Engineer: This site on the FlgN protein mixes exposed hydrophobic side chains with charges of both signs. How does an antibody Fv cover the former while giving the latter partners?

Target: METPVQTAQRLLTALEELVGQETLLVRTMDFVEAVAVRERAAPLVEKLCALAAVPAVASLRPRVDLLLERSGQNHHFLDAQLARLQGELARVNEARGRLRRVAPAYGQPAPVTQSRLNTAA

Starting design: VH: QVQLQESGPGLVKPSETLSLTCSISGVSLSNRRLSWIRQSPGKGLEWIGYISYLGNTKYNPSLKSRLTISVDTSKNQFSLKITSVTAADTAVYYCASSDYRLGGALDYWGQGTPVTVSS VL: EIVLTQSPATLSVSPGGRASLSCRASQSIGNILSWYQQKPGQAPRLVIYGASKLATDISPRFSGSRSGTDFNLTISRMQSGDFAVYFCQQLNQLPFTFGQGTKLEIK

Computed backbone of the complex, before any changes:
């Protein structure tokens, strides 16, 4: 059986690789793939955190701190890209809203669903 | 032993569609990108685009309006289509593969297939 | 897009000698650069990834380094199989781009 230090070292190595993969994917805006990598990392993070209370694991603290910093940078970059995309979408929706307001439209909710097609005349 | 092999017509007429297929064996597609690269004397090596193992595509903006890259996981094949070709699309076309653990570097390449665009 | 400028265009080295090839990026790309070797009539072959990491089955006579946006590939004790064209590629941002190549030839 591995010692707690050996287990923490193995987990940390695997996590460093996964965060590196996440960095690649976030940078190229492959967000679905990045989430998949994040999900693979989550149980390893939990196990590493459980080992962090063991005094013998303290020597790994500098690597853990660097890993967390890099992971945080990935999250920050992702959040910035998502905010930018959400802002682009909001501007498009605003423009569509303005176009609808200039068309003569007088009362009436249409009860039909979005899937209704215009009939050809 | 990983093998990638391009196939498709070597001669395509201007304004038509270039269509190539890459067959892959000996490697798991998990955590890989499947890429198309071309090489010509005038432009050297040019990245065309990739498809991820989850089906997400990225294209070179210079070609994007004319490109389709797709994958058929049941056949371990991925394909390239470039519409409305011109003489500028004459090149040797490579399929290649990269692993996320290598930072996206292309560790496996096909042998390349020459494609000429000519009347 | 990021431009990679390789120098020199051609480098002549005697067998047993040492080659140093340069690749300069037009903006920061961190360590996200790879080097490929291409012999006539063959596909490129990965030599270095991550600026300095040796690819599988590549001789440790090959090494890579980075200083800022300047990257170098060094080949020690040149052998006949090392004379080829070498390309760098950045993988930091889309579109991925290649340098124009350095031809390494027998002096």
């Amino acid at each position: 059986m591995e010692t707690p230090v050996q287990t923490a070292q193995r987990l940390l190595t695997a996590l460093e690789e996964l965060v590196g993969q996440e960095t690649l994917l976030v940078r190229t805006m492959d967000f679905v793939e990045a989430v998949a990598v994040r999900e693979r990392a989550a149980p390893l993070v939990e196990k590493l955190c459980a080992l962090a209370a063991v005094p013998a694991v303290a020597s790994l603290r500098p690597r853990v701190d660097l890993l967390l910093e890099r992971s945080g940078q990935n999250h920050h970059f992702l959040d910035a890209q998502l905010a930018r995309l959400q802002g682009e979408l909001a501007r498009v929706n605003e423009a569509r809203g303005r176009l609808r307001r200039v068309a003569p439209a007088y009362g009436q909710p249409a009860p039909v669903t979005q899937s209704r097609l215009n009939t050809a005349a | 032993q990983v093998q990638l092999q391009e196939s498709g017509p070597g001669l395509v007429k201007p304004s038509e569609t270039l269509s190539l297929t890459c067959s892959i064996s000996g490697v798991s597609l998990s955590n890989r990108r499947l890429s198309w690269i071309r090489q010509s004397p005038g432009k050297g090596l040019e990245w065309i685009g990739y498809i991820s193992y989850l089906g997400n595509t990225k294209y070179n903006p210079s070609l994007k309006s004319r490109l389709t890259i797709s994958v058929d996981t049941s056949k371990n094949q991925f394909s390239l289509k470039i519409t409305s070709v011109t003489a500028a699309d004459t090149a040797v076309y490579y399929c290649a593969s990269s692993d996320y653990r290598l930072g996206g570097a292309l560790d496996y390449w096909g042998q390349g297939t020459p494609v000429t665009v000519s009347s | 897009e990021i431009v990679l400028t390789q120098s020199p265009a051609t480098l002549s080295v005697s067998p047993g000698g040492r080659a140093s090839l340069s690749c300069r990026a037009s903006q920061s790309i961190g360590n996200i650069l790879s080097w490929y070797q291409q012999k006539p009539g063959q596909a490129p072959r990965l030599v270095i990834y991550g600026a300095s990491k040796l690819a599988t089955d590549i001789s440790p006579r090959f090494s890579g380094s980075r200083s800022g946006t300047d990257f170098n590939l060094t080949i020690s004790r040149m052998q006949s199989g090392d004379f080829a064209v070498y390309f760098c590629q950045q993988l930091n941002q889309l579109p991925f781009t290649f340098g124009q190549g350095t031809k390494l030839e027998i002096k």

Analyst: All structures and binding effects here are computed, not measured. Numbering runs sequentially along each chain.

Engineer: Heavy-chain Y50 hydrogen-bonds to target T28 and D30, heavy-chain Y100 touches target Q21, L24 and L25, and light-chain F96 meets target T28. Does heavy-chain Y50P/Y100M with light-chain F96A damage binding?

Analyst: It does; predicted binding suffers greatly. No reliable pose emerges, so contacts cannot explain why.

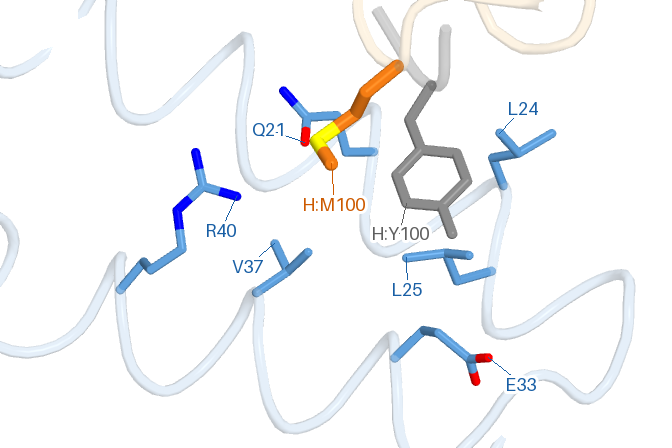
Heavy-chain Y100M overlaid on the parent pose, old side chain gray and new orange, with target Q21, L24 and L25 in blue. In every panel, a dashed line is a polar contact in that particular model; some don't hold up in repeat predictions, and the text doesn't count them.

Engineer: Does heavy-chain Y100L alone, at that same patch, loosen the hold?

Analyst: No, the predicted hold becomes firmer, making this the parent sequence. Leucine keeps contact with target Q21 and L25, where a smaller aliphatic group may fit better.

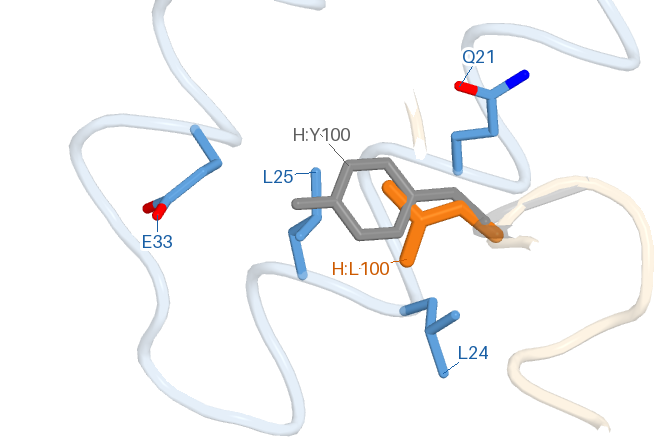
Heavy-chain Y100L with target Q21, L24 and L25.

Engineer: Does light-chain F96I, replacing the ring against target T28, strengthen binding?

Analyst: No, predicted binding stays roughly level, and the parent sequence stands. Isoleucine makes no lasting contact, suggesting the ring is dispensable.

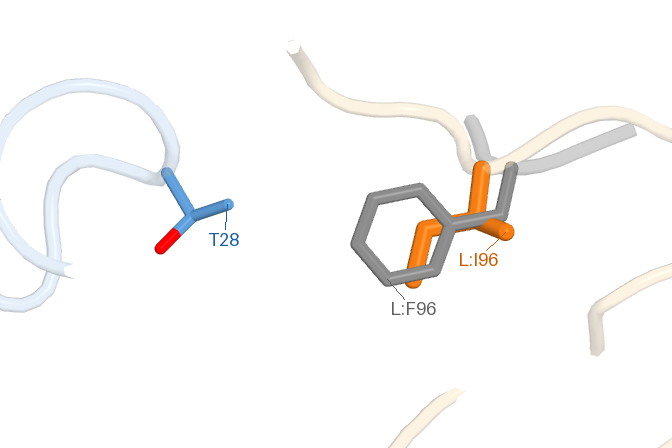
Light-chain F96I with target T28.

Engineer: Heavy-chain S52 hydrogen-bonds to target E33, heavy-chain G103 grazes target L24, and light-chain L94 touches target T28. True or false: heavy-chain S52Y/G103A with light-chain L94V weakens binding.

Analyst: True, predicted binding is much weaker. Tyrosine touches target E33 without the hydrogen bond, valine loses target T28, and heavy-chain N31 and Y50 each lose a hydrogen bond. Crowding may contribute, but no substitution is isolated.

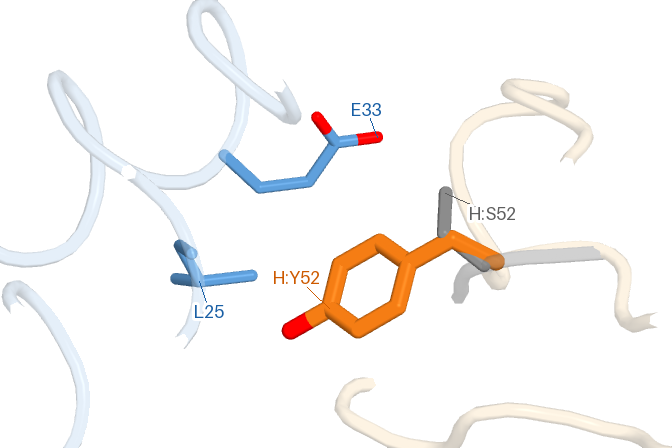
Heavy-chain S52Y with target L25 and E33.

Engineer: Does heavy-chain Y50T with light-chain L94P/F96Y compromise binding? All three original residues contact target T28.

Analyst: Yes, severely in the prediction, with no dependable pose. Changing so much around that threonine may remove its support.

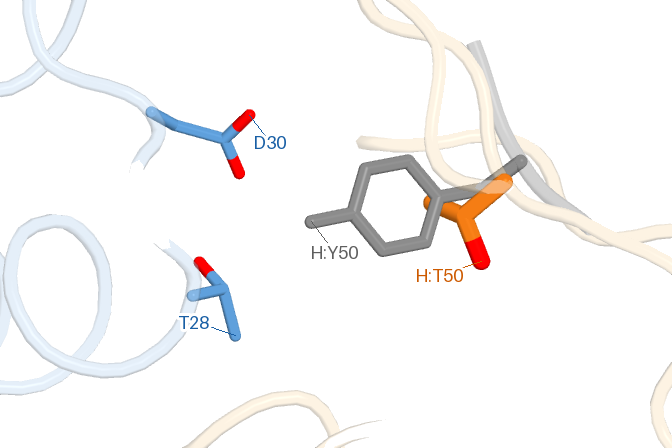
Heavy-chain Y50T overlaid on the parent pose, with target T28 and D30.

Engineer: Would binding suffer with heavy-chain S52G and light-chain G30D/I32V? The serine bonds to target E33, the original glycine has no stable contact, and the isoleucine grazes target R27.

Analyst: No, predicted binding improves, and all three enter the parent sequence. The aspartate forms a salt bridge with target R27, valine meets target L24, and the heavy-chain Y53 backbone bonds to target E33. Charge pairing plausibly helps, though the credit cannot be divided.

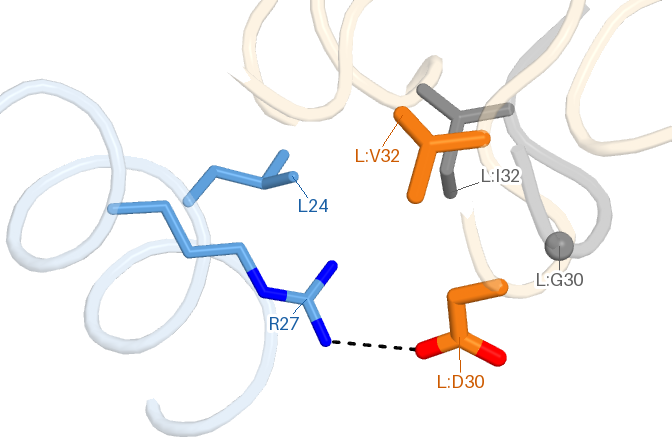
Light-chain G30D/I32V with target L24 and R27.

Engineer: Heavy-chain N31 bonds to target R40, heavy-chain R33 to target T28 and D30, and heavy-chain N56 to target D30. Assess whether heavy-chain N31Y/R33E/N56L damages binding.

Analyst: It does; computed binding falls sharply, without a credible pose. Reversing the charge facing target D30 could turn attraction into repulsion.

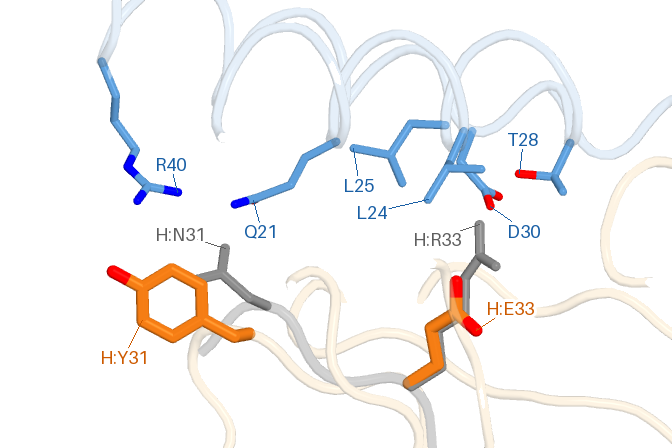
Heavy-chain N31Y/R33E overlaid on the parent pose, with target T28, D30 and R40.

Engineer: Does heavy-chain Y50W, replacing the tyrosine bonded to target T28 and D30, reduce the hold?

Analyst: Yes, the predicted hold is reduced. The pose shifts, and tryptophan lies against target L24 with neither hydrogen bond. A larger ring apparently cannot replace that well-placed hydroxyl.

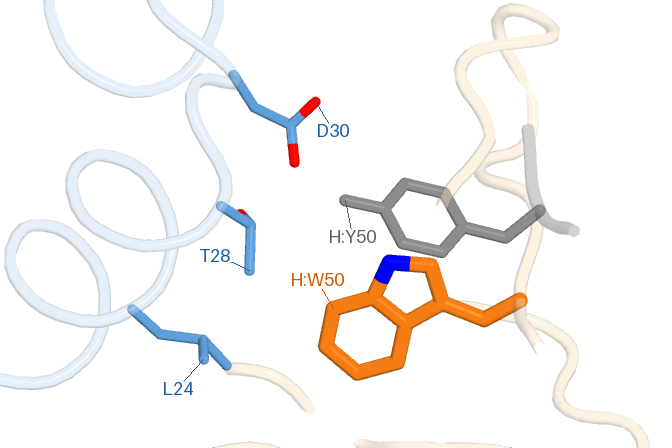
Heavy-chain Y50W with target L24, T28 and D30.

Engineer: Does heavy-chain L54F/N56F/K58R strengthen binding? The leucine touches target V32 and E33, the asparagine bonds to target D30, and the lysine bonds to the backbone of target T28 and M29.

Analyst: No, predicted binding gets far weaker, and placement is uncertain. Two added rings might crowd this loop.

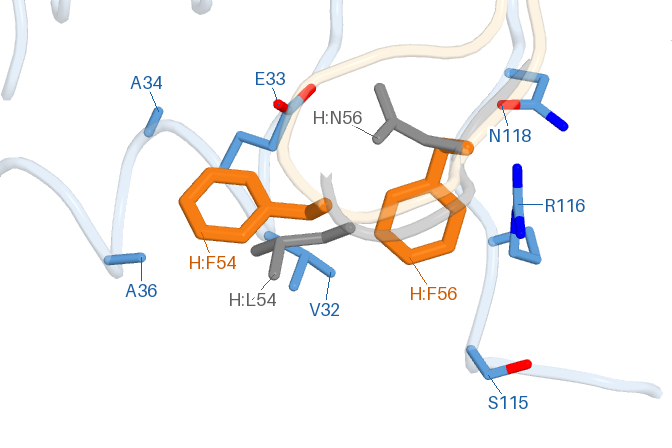
Heavy-chain L54F/N56F overlaid on the parent pose, with target V32, E33 and A36.

Engineer: True or false: heavy-chain N31H/L54D/R101Y weakens binding. The asparagine bonds to target R40, the leucine covers target V32 and E33, and the arginine skims target E17 and Q21.

Analyst: True, by a large predicted margin. Histidine retains the bond and tyrosine touches target E17, but aspartate leaves target V32 and sits near the negative E33. Repulsion is a likely contributor.

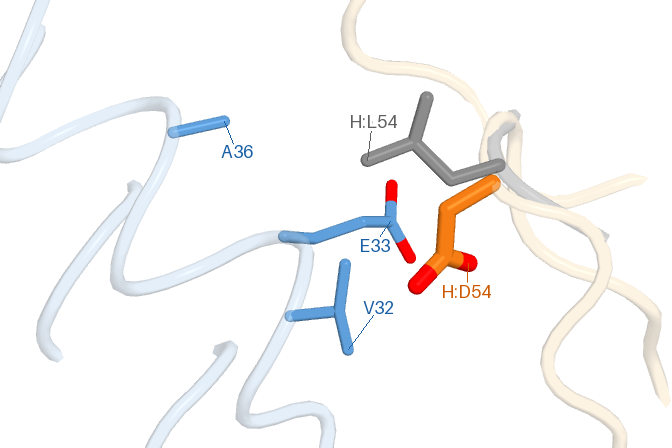
Heavy-chain L54D with target V32, E33 and A36.

Engineer: Does heavy-chain L54F/G55Y/R101H compromise binding? It replaces that same leucine and arginine, plus a glycine without lasting contact.

Analyst: Yes, modelled binding is badly compromised. There is no trustworthy pose to show which substitution is responsible.

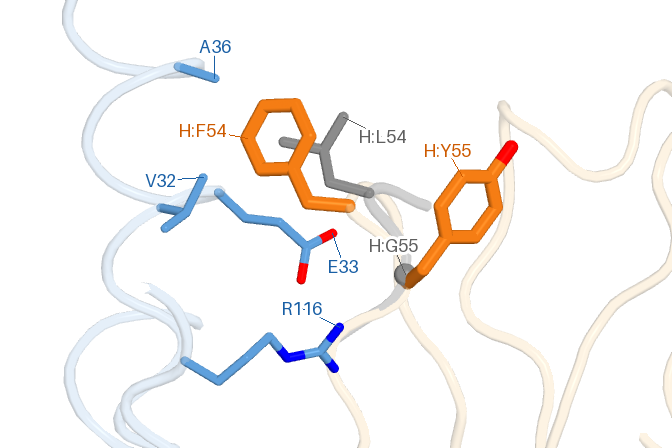
Heavy-chain L54F/G55Y overlaid on the parent pose, with target V32, E33 and R116.

Engineer: Would binding suffer with heavy-chain L54I and light-chain D30G/F96Y? The leucine touches target V32 and E33, the aspartate pairs with target R27, and the phenylalanine meets target T28.

Analyst: Yes, predicted binding suffers heavily. Isoleucine preserves both contacts, but the salt bridge disappears and tyrosine only brushes target L24 and T28. That points tentatively to the light-chain substitutions.

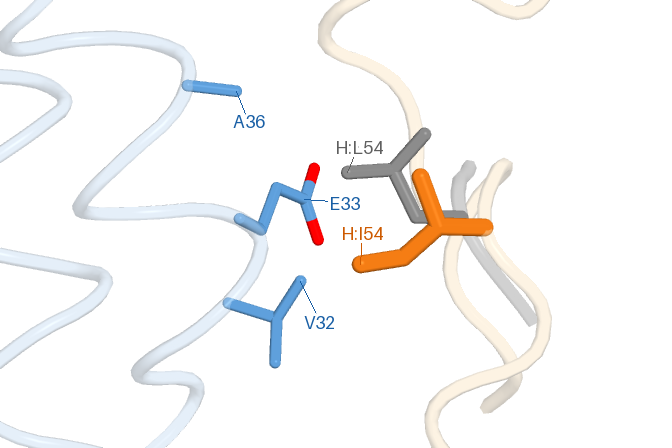
Heavy-chain L54I with target V32, E33 and A36.

Engineer: Assess whether heavy-chain R33Y/L54I/G104S damages binding. Besides that leucine, it replaces the arginine bonded to target T28 and D30 and a glycine grazing target L24.

Analyst: It does; predicted binding drops steeply, with no settled pose. Losing the arginine's salt bridge is one possible cause.

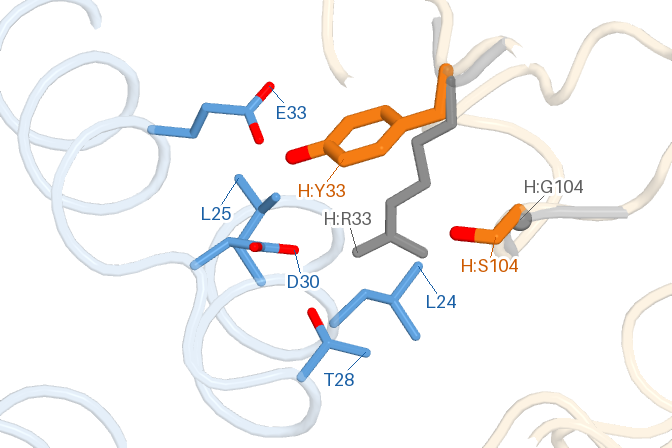
Heavy-chain R33Y/G104S overlaid on the parent pose, with target L24, T28 and D30.

Engineer: Does heavy-chain N56S/L106I with light-chain K53N loosen the hold? Of the original residues, only heavy-chain N56 has a steady contact, bonding to target D30.

Analyst: No, the predicted hold is firmer, and this becomes the parent sequence. The pose shifts, and target E33 accepts hydrogen bonds from the serine side chain and the backbones of heavy-chain L54, G55 and S56. Heavy-chain K58 also regains a salt bridge with target D30. Serine may let the loop cradle the glutamate, though the other substitutions could act indirectly.

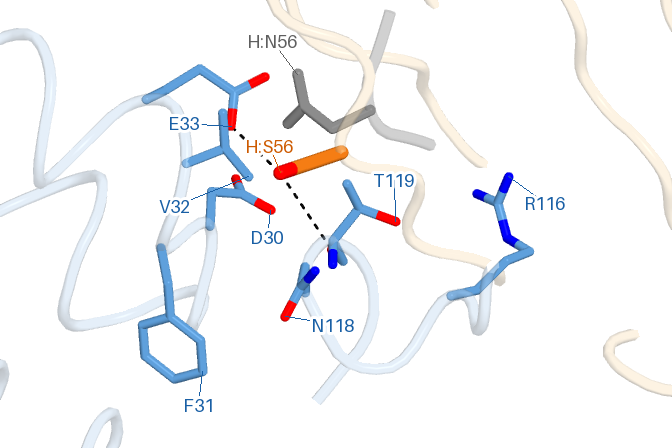
Heavy-chain N56S with target D30, V32 and E33.

Engineer: Does heavy-chain Y53F with light-chain I29V/N31S strengthen binding? The tyrosine rests against target E33, while neither light-chain residue makes sustained contact.

Analyst: No, predicted binding stays about where it was, so the parent sequence remains. Phenylalanine keeps the contact, suggesting the hydroxyl adds little.

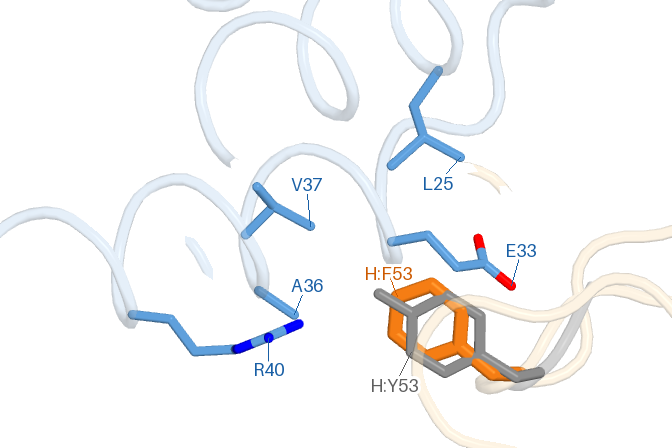
Heavy-chain Y53F with target E33, A36 and V37.

Engineer: True or false: heavy-chain Y53F with light-chain N31S/Q93S weakens binding. Light-chain Q93 also lacks a stable target contact.

Analyst: False; predicted binding barely shifts, and these substitutions are not kept. The ring again meets target E33, which seems sufficient.

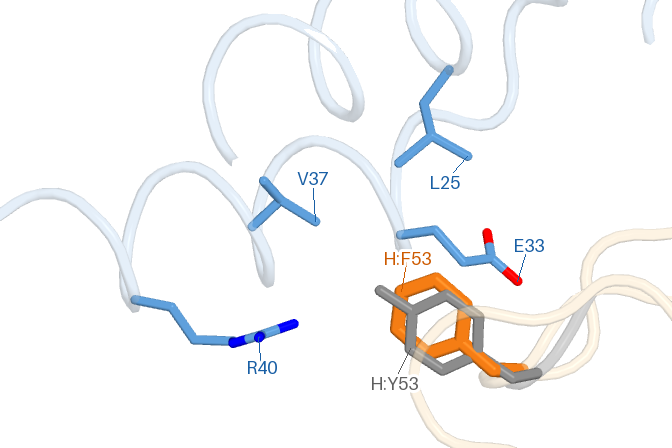
Heavy-chain Y53F with target L25, E33 and R40.

Engineer: Which design is best overall?

Analyst: The one carrying heavy-chain S52G/N56S/Y100L/L106I and light-chain G30D/I32V/K53N. Its predicted binding is far better than the starting design's, with moderate confidence in the interface.

Final design: VH: QVQLQESGPGLVKPSETLSLTCSISGVSLSNRRLSWIRQSPGKGLEWIGYIGYLGSTKYNPSLKSRLTISVDTSKNQFSLKITSVTAADTAVYYCASSDLRLGGAIDYWGQGTPVTVSS VL: EIVLTQSPATLSVSPGGRASLSCRASQSIDNVLSWYQQKPGQAPRLVIYGASNLATDISPRFSGSRSGTDFNLTISRMQSGDFAVYFCQQLNQLPFTFGQGTKLEIK

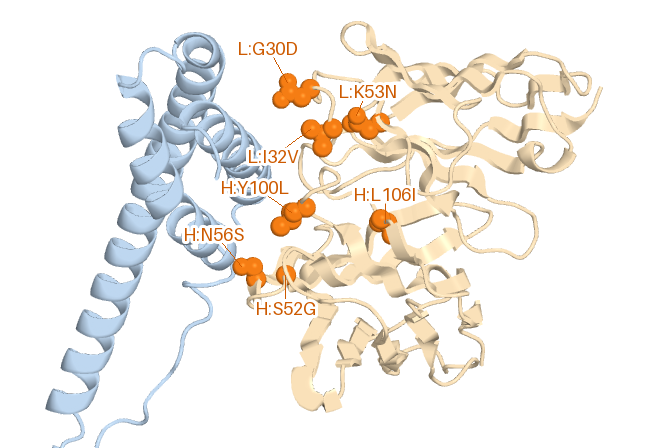
The final complex, with target pale blue, binder pale orange and side chains differing from the start as orange spheres.

Engineer: What does this target want from a binder?

Analyst: The predictions favor a polar network around target T28, M29 and D30, supplied by the heavy-chain Y50 hydroxyl and positive heavy-chain R33 and K58. For target E33, they favor backbone donors and a small hydroxyl side chain, in a loop carrying heavy-chain G52, G55 and S56. Light-chain D30 and N92 offer target R27 a negative charge and a hydrogen bond, while heavy-chain N31 bonds to target R40.

The favored hydrophobic contacts are modest in size: heavy-chain L100 against target L24 and L25, heavy-chain L54 against target V32, and light-chain L94 against target T28. Phenylalanine at heavy-chain 53 and isoleucine at light-chain 96 appear tolerated.

Single substitutions support leucine over tyrosine at heavy-chain 100 and tyrosine over tryptophan at heavy-chain 50. Combined substitutions suggest, less certainly, avoiding acids facing target D30 or E33, new rings at heavy-chain 52 and 54 to 56, and loss of the charge on heavy-chain R33 or light-chain D30.